# Nanobody design against a DNA-deoxyinosine glycosylase

The target was DNA-deoxyinosine glycosylase from Alphaproteobacteria.

Target sequence: MSAASRASHFPPVVDASTRLLILGSLPGDASLKVAQYYAHPQNAFWRLVSGVLGEPLADQPYEARLQRLKARGVGLWDVIASAERSGSLDAAIRLPVHADLPGLIRSLPNLRAVAFNGGKAAGLF

Starting nanobody, numbered sequentially along the chain: DVQLQESGGGLVQAGGSLRLSCAASGSLSRFYVVGWWRQAPGKEREFVARIWVSGSTDLADSVKGRFTISIDSAENTLALQMNRLKPEDTAVYYCFARGSRDYWGQGTQVTVSS

Predicted starting complex, target first:
């Protein structure tokens, strides 16, 4: 193991139709392991969003979930682009590099709202 | 900084095809959106096609059904397949990438003869 281990966020799930951008802080270890947003079995994100949209997203394969989010004008990203982290705790995040959120927002012609998934994301904004 | 270099332009008869390529000196996956714009003599530069990092694509109405945009991640190149070319497609075609900054290629000439 190297002396420093950095975790990096995933590419944004966006396109020209994105109207709402949902932002987390930094993917957890379960998400990083499989390279999927909100992959931890205990994470309620997919069930909650399924309820909000009236679609059974949680029952679909991951790639289909992303296509449905994009079709509904919902995008995903994280506010931390990379950071050092020992373990999986958000409190262990060190030396963060923030995502270029202003640049992404400039690229989204139909964006109407930004929502933070958790207080850590909102505080880092 | 990233440099973008277009190739594949040239002279083609109406109804013909060309494939443009854009090589990037850095990974294309670092950009939110990449694409192609074009400029005919005496006109403003206009949008042609783009791919978002999420895989979604947009094409200008004037090229829908005729042009296809793609990324070859193994070669780190952006491509524009242009079919059923018309004299109106005659222009300098520019590769474009947007991340924290905008990057433009130098352009490649496409000339469609009647």
């Amino acid at each position: 193991m190297s002396a420093a281990s950095r975790a990096s966020h995933f590419p944004p799930v966006v396109d020209a139709s994105t109207r709402l951008l949902i932002l987390g802080s930094l993917p957890g270890d379960a998400s990083l392991k499989v390279a999927q947003y909100y992959a931890h079995p205990q994470n309620a994100f997919w069930r909650l969003v399924s309820g909000v949209l009236g679609e059974p997203l949680a029952d679909q394969p991951y790639e289909a979930r992303l296509q449905r989010l994009k079709a509904r004008g919902v995008g995903l990203w994280d506010v931390i682009a990379s950071a050092e982290r020992s373990g999986s705790l958000d409190a262990a995040i060190r030396l963060p590099v923030h995502a270029d959120l202003p640049g992404l927002i400039r690229s989204l012609p139909n964006l109407r709202a930004v929502a933070f998934n958790g207080g850590k994301a909102a505080g880092l904004f | 900084d990233v440099q973008l270099q277009e190739s594949g332009g040239g002279l083609v008869q109406a109804g013909g095809s060309l494939r443009l390529s854009c090589a990037a000196s850095g990974s294309l996956s670092r950009f939110y959106v990449v694409g192609w714009w074009r400029q005919a003599p005496g006109k403003e530069r206009e949008f042609v096609a783009r791919i978002w990092v999420s895989g979604s694509t947009d094409l200008a109405d004037s090229v829908k059904g005729r042009f296809t945009i793609s990324i070859d991640s193994a070669e780190n190149t952006l491509a524009l397949q242009m079919n059923r070319l018309k004299p109106e497609d005659t222009a300098v075609y520019y590769c474009f990438a947007r991340g924290s900054r905008d990057y433009w290629g130098q352009g490649t000439q496409v000339t469609v003869s009647s």

All structures and binding effects described here came from computational prediction, not from experiment.

## Candidate 1

The binder replacements Y to F at position 32 (CDR1) and G to T at position 99 (CDR3) gave higher predicted affinity. Y32 had rested against target W77, G103 and L104 and hydrogen-bonded to target D100. F32 gave up the hydrogen bonding but kept the packing and extended it to P12 and D100, as might suit a largely nonpolar patch.

T99, like the glycine, only grazed the target, but the backbone of binder S100 gained hydrogen bonds to target D100 and R106. Either replacement could have been responsible, and both entered the incumbent.

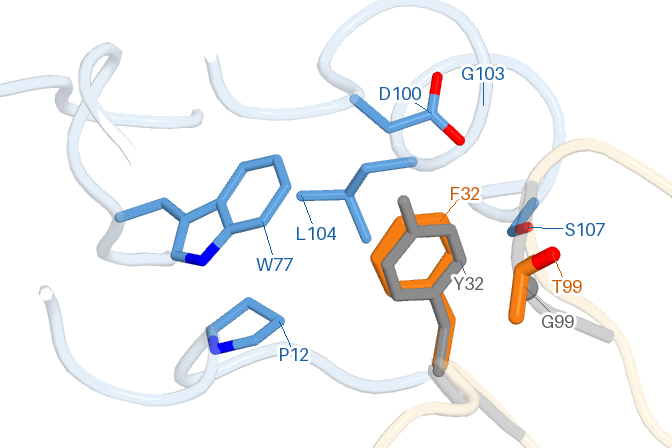
Y to F at 32 and G to T at 99 near target P12, W77, D100, G103 and L104, with old side chains gray, new ones orange and target residues blue. These views use one predicted model apiece and draw its polar contacts as dashes; the text counts only contacts that most of the models share.

## Candidate 2

With D to S at position 58 (CDR2) and S to T at position 100 (CDR3), the design ranked far lower. The model could not place it reliably. D58 had merely brushed target A16, whereas binder S100 had bonded through its backbone to target D100 and R106. A branched threonine may have disfavored that backbone shape.

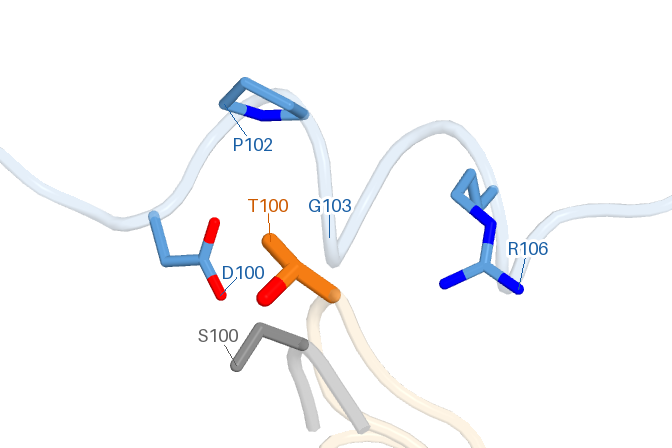
S to T at 100 with target D100, P102, G103 and R106.

## Candidate 3

Changing S to T at position 54 (CDR2) and T to S at position 99 sharply reduced predicted binding. No dependable complex emerged. T99 had been peripheral, but S54 had nestled against target V13 and K70, hydrogen-bonding to K70 and the V14 backbone. Threonine retains the hydroxyl, so a site too snug for an extra methyl was one possible explanation.

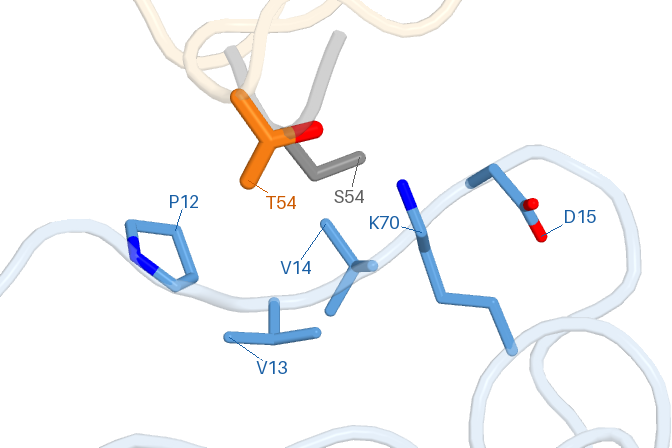
S to T at 54 with target V13, V14, D15 and K70.

## Candidate 4

F to Y at position 32 with W to L at position 52 (CDR2) ranked much lower. Its docking was uncertain. The W52 indole had covered target D15, A16, S107 and L108, a span leucine would struggle to match. Since the starting design had accommodated Y32, suspicion fell more on position 52.

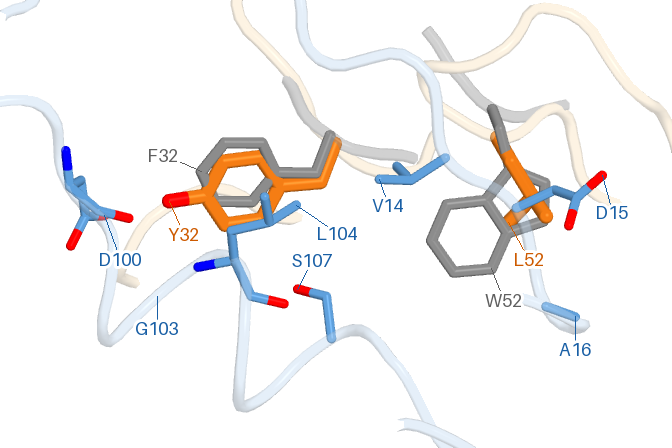
F to Y at 32 and W to L at 52, overlaid on the incumbent's pose, with target D15, A16, L104 and S107.

## Candidate 5

After V to N at position 53 (CDR2) and S to V at position 54, predicted affinity was far lower. The binding mode was unresolved. V53 had lain against target P11 and P12, whose rings offer little to a polar amide, and valine at 54 lacked the hydroxyl for the V14 and K70 site. Both were plausible mismatches.

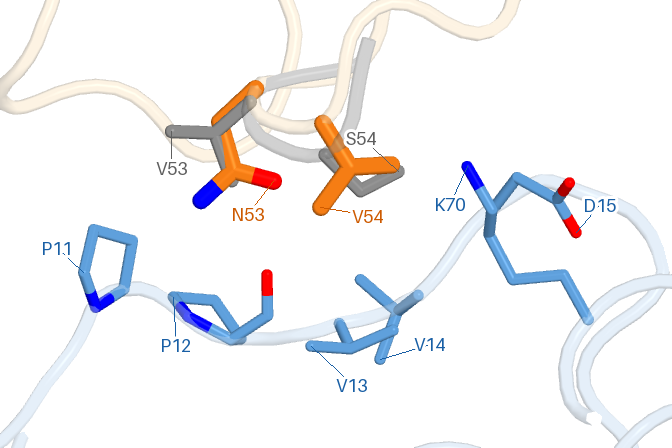
V to N at 53 and S to V at 54 with target P11, P12, V14 and K70.

## Candidate 6

Pairing F to L at position 32 with S to G at position 56 (CDR2) greatly reduced predicted binding. No trustworthy placement was found. Leucine removed the flat ring from the target's W77 patch, while glycine removed the hydroxyl of a serine that had hydrogen-bonded to target D15 and K70. Either loss could have mattered.

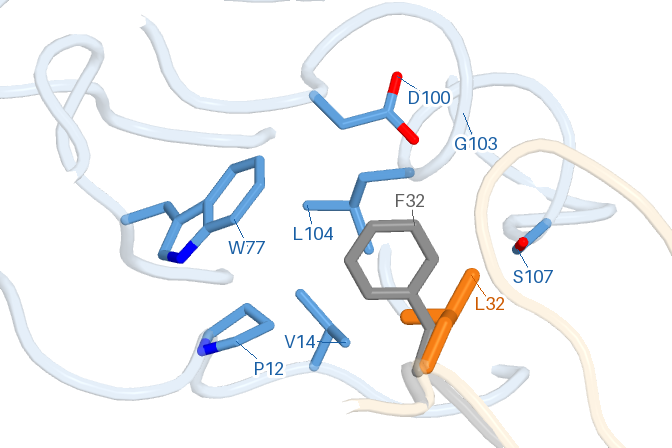
F to L at 32, overlaid on the incumbent's pose, with target P12, W77, G103 and L104.

## Candidate 7

R to Q at position 50 (CDR2), together with T to N at position 99, ranked higher. R50 had skimmed target A16, and Q50 made no lasting contact. N99 formed a backbone hydrogen bond to target R106, where T99 had made only glancing contacts, and binder W52 now also packed against target V14.

Because the new bond used the main chain, asparagine may have acted through loop shape, although the replacements were not tested separately. This design became the incumbent.

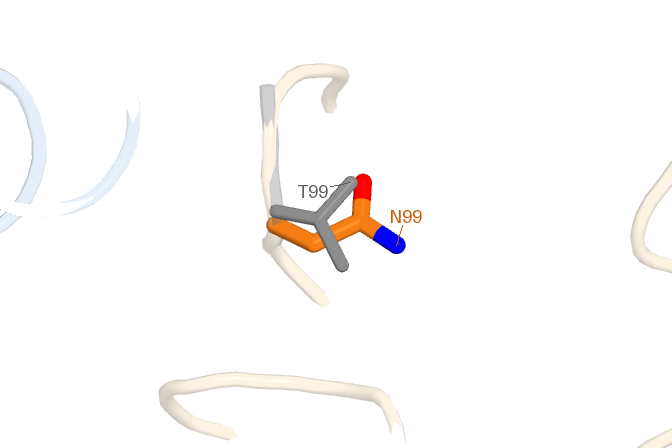
T to N at 99, with no target residue near enough to be drawn.

## Candidate 8

For N to Q at position 99 and D to M at position 102 (CDR3), predicted affinity was much lower. The complex was poorly defined. Binder D102 had formed a salt bridge with target R106, which neutral methionine could not reproduce. Glutamine may also have disturbed the backbone bond from position 99 to that arginine.

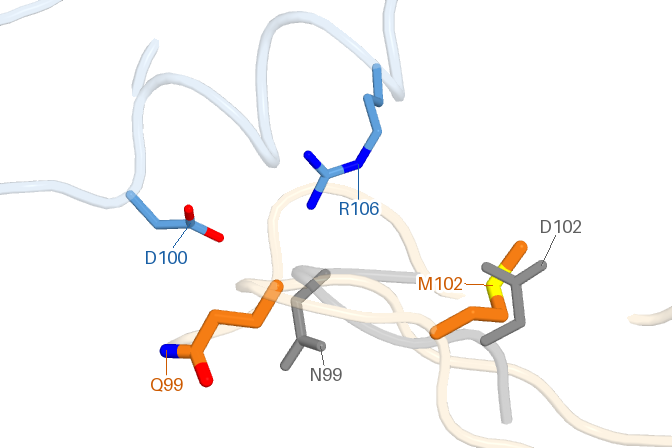
N to Q at 99 and D to M at 102 with target D100 and R106.

## Candidate 9

The combination of S to Q at position 56 and S to R at position 100 ranked far lower. It had no convincing bound arrangement. Glutamine may have been too long to bridge target D15 and K70 as S56 had. Binder S100 had bonded through its backbone to target R106, so arginine there risked both crowding and repulsion.

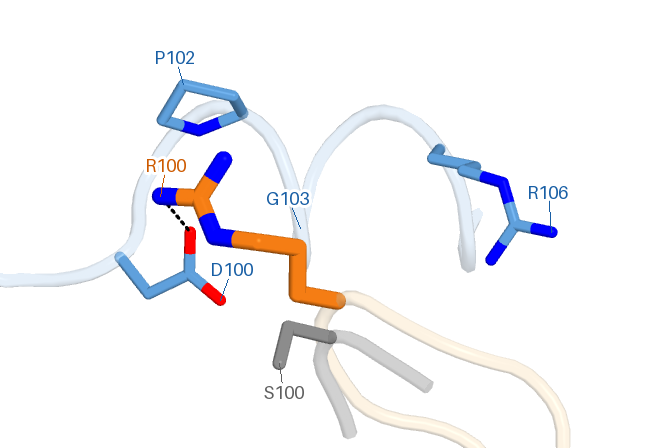
S to R at 100 with target D100, P102, G103 and R106.

## Candidate 10

Introducing F to L at position 32 and N to I at position 99 strongly reduced predicted binding. The nanobody's position was left in doubt. Leucine may have covered target P12, W77, G103 and L104 less well than the ring, and branched isoleucine may have strained the backbone that met target R106.

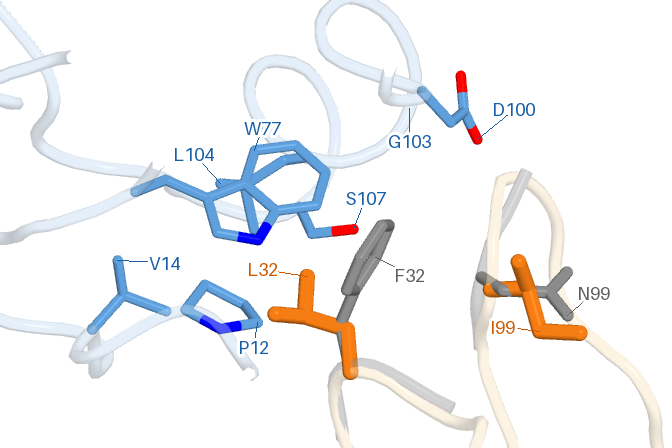
F to L at 32 and N to I at 99, overlaid on the incumbent's pose, with target W77, D100, G103 and L104.

## Candidate 11

With D to E at position 58 and R to M at position 98 (CDR3), predicted affinity was far lower. The nanobody docked differently. E58 left the vicinity of target A16, packing on K120 and hydrogen-bonding to its backbone, while M98 lay against target A113 and A121.

R98 had packed on target S107, uncomfortably near the like charge of R106. Removing that apparent repulsion brought no net benefit in this pairing.

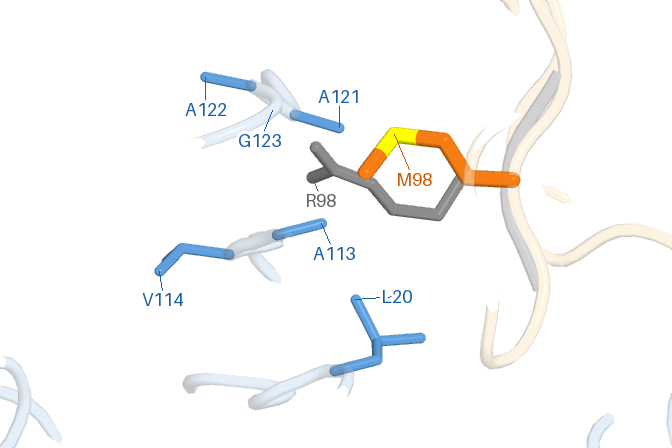
R to M at 98, with the old binder overlaid on the new pose, near target A113, V114 and A121.

## Candidate 12

F to Y at position 32 plus W to F at position 52 ranked much lower. No secure pose was obtained. Phenylalanine kept position 52 aromatic but offered less surface to target V14, D15, A16, S107 and L108. As in candidate 4, ring size may have mattered, though the restored hydroxyl at 32 confounded the comparison.

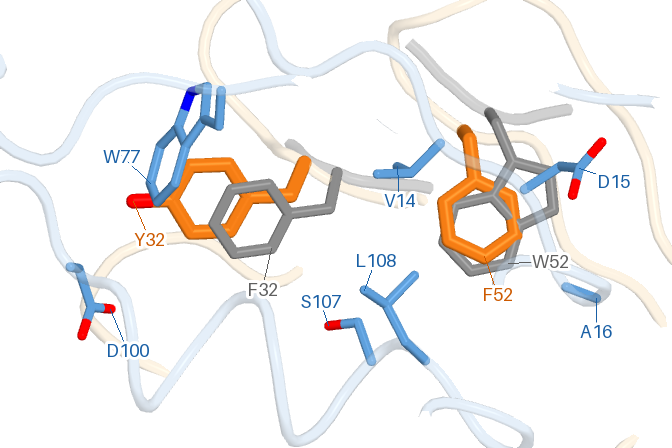
F to Y at 32 and W to F at 52 with target V14, A16, W77 and L108.

## Candidate 13

When F to L at position 32 accompanied N to H at position 99, predicted binding was greatly reduced. The docking was unreliable. Histidine added bulk to the loop facing target R106. Leucine at 32 had now fared poorly with three different partners, suggesting, without proving, that the target's W77 patch preferred an aromatic ring.

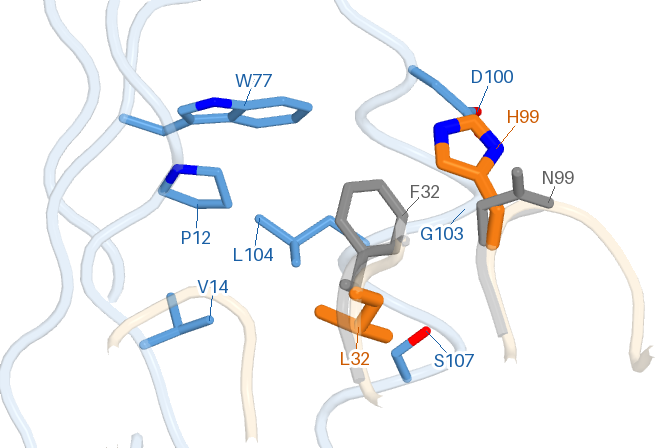
F to L at 32 and N to H at 99, overlaid on the incumbent's pose, with target P12, W77 and L104.

## Candidate 14

S to T at position 56 and R to Y at position 98 gave far lower predicted affinity. The model settled on no clear complex. Threonine's methyl may have misaligned the hydroxyl between target D15 and K70, and a rigid tyrosine may have fitted against target S107 less readily than flexible arginine.

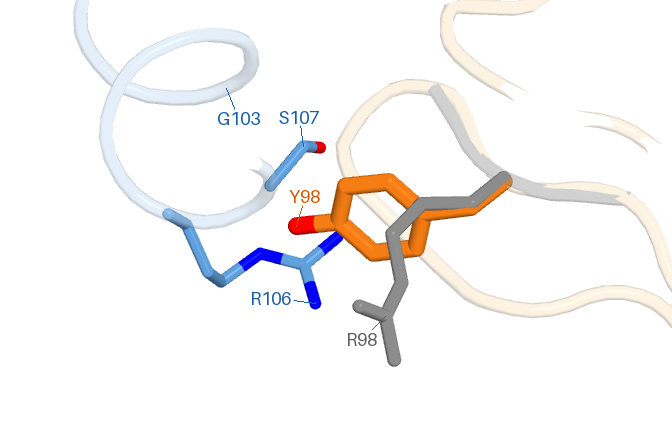
R to Y at 98, overlaid on the incumbent's pose, with target G103, R106 and S107.

## Candidate 15

A design carrying S to G at position 54 and D to W at position 102 ranked far lower. Its orientation on the target was uncertain. Glycine had no side chain for the V14 and K70 site, and tryptophan abolished the charge that had paired with target R106. Both polar losses were likely costs.

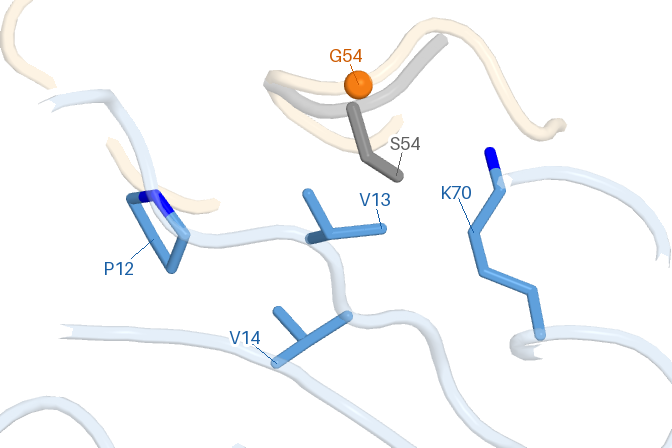
S to G at 54, overlaid on the incumbent's pose, with target V13, V14 and K70.

## Candidate 16

Predicted binding after R to T at position 98 and D to N at position 102 was much reduced. No credible interface was modelled. Threonine shortened the side chain that had reached target S107. Asparagine preserved the shape of D102 without its charge, consistent with a role for the salt bridge to target R106.

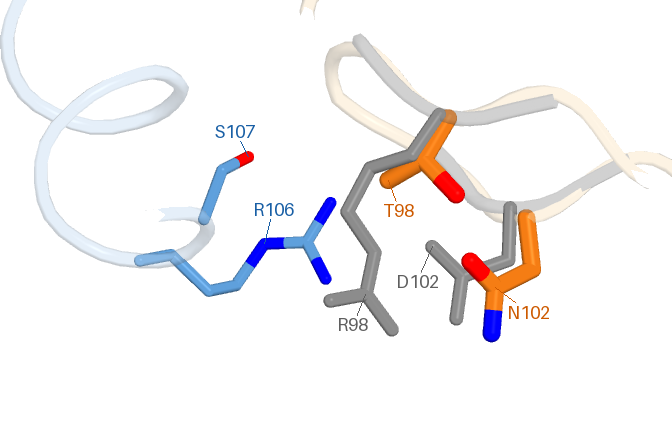
R to T at 98 and D to N at 102, overlaid on the incumbent's pose, with target R106 and S107.

## Candidate 17

With G to A at position 55 (CDR2) and S to G at position 100, predicted binding was improved. G55 had grazed target K70, and A55 made no persistent contact. G100 kept the backbone hydrogen bond to target R106, showing that this bond did not need the serine side chain.

The contacts did not explain the gain. Glycine may have relaxed CDR3, or alanine may have steadied CDR2. Both were carried into the incumbent, where N99 now only brushed target D100.

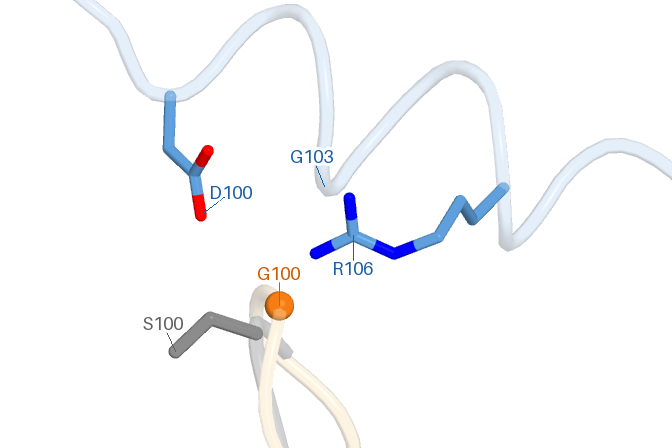
S to G at 100 with target D100, G103 and R106.

## Candidate 18

R to M at position 98 with N to Q at position 99 ranked much lower. It could not be docked with confidence. R98 had packed against target S107, but N99 had hardly touched the target, so altered CDR3 shape may have contributed alongside any lost contact.

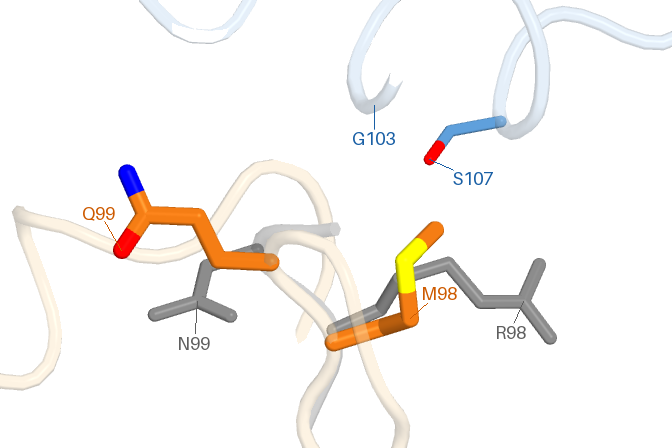
R to M at 98 and N to Q at 99, overlaid on the incumbent's pose, with target G103 and S107.

## Candidate 19

Following W to N at position 52 and S to R at position 56, predicted affinity was far lower. No well-defined pose remained. Asparagine could hardly replace the indole over target V14, D15, A16 and L108. Arginine might have paired with target D15, but it also brought bulk and positive charge beside K70.

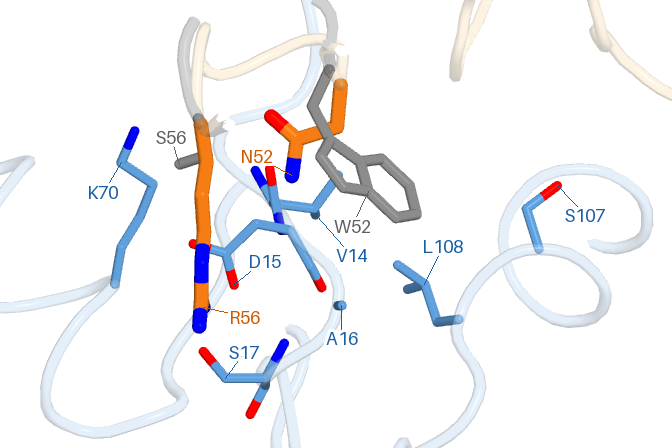
W to N at 52 and S to R at 56, overlaid on the incumbent's pose, with target D15, A16, K70 and L108.

## The resulting design

Candidate 17 was the best overall, ranking far higher than the start, with a confidently predicted interface. It differed from the start by Y to F at position 32, R to Q at 50, G to A at 55, G to N at 99 and S to G at 100.

Final nanobody: DVQLQESGGGLVQAGGSLRLSCAASGSLSRFFVVGWWRQAPGKEREFVAQIWVSASTDLADSVKGRFTISIDSAENTLALQMNRLKPEDTAVYYCFARNGRDYWGQGTQVTVSS

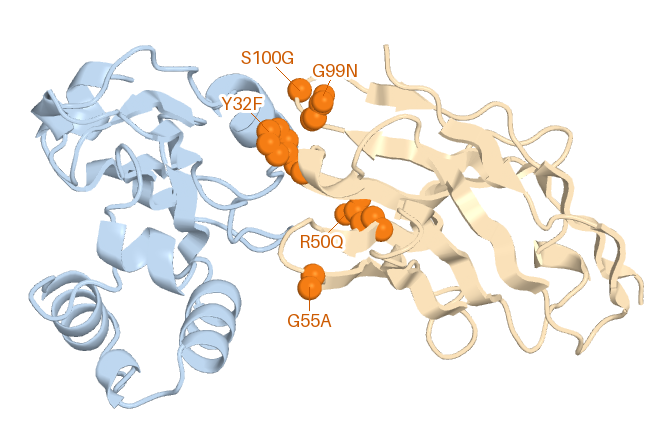
The whole final complex, with the target pale blue, the binder pale orange and side chains differing from the start as orange spheres.

## What this target wants from a binder

Replacements always came in pairs, so single-position preferences remained inferences. The predictions favored three hydrophobic binder anchors: an aromatic ring at 32, with phenylalanine in the best designs, against target W77, G103 and L104; tryptophan at 52 across V14, D15, A16 and L108; and valine at 53 on P11 and P12. They also favored small hydroxyl side chains, with S54 bonding to the target's V14 backbone and K70, and S56 to D15 and K70.

In CDR3, they favored R98 against target S107 and a small residue at 100 whose backbone could meet target R106. Aspartate at 102 appeared worth keeping, although its salt bridge was not among the final contacts.

The predictions argued against shrinking the aromatic anchors, enlarging or removing either CDR2 serine, adding bulk at 100, and neutralizing 98 or 102.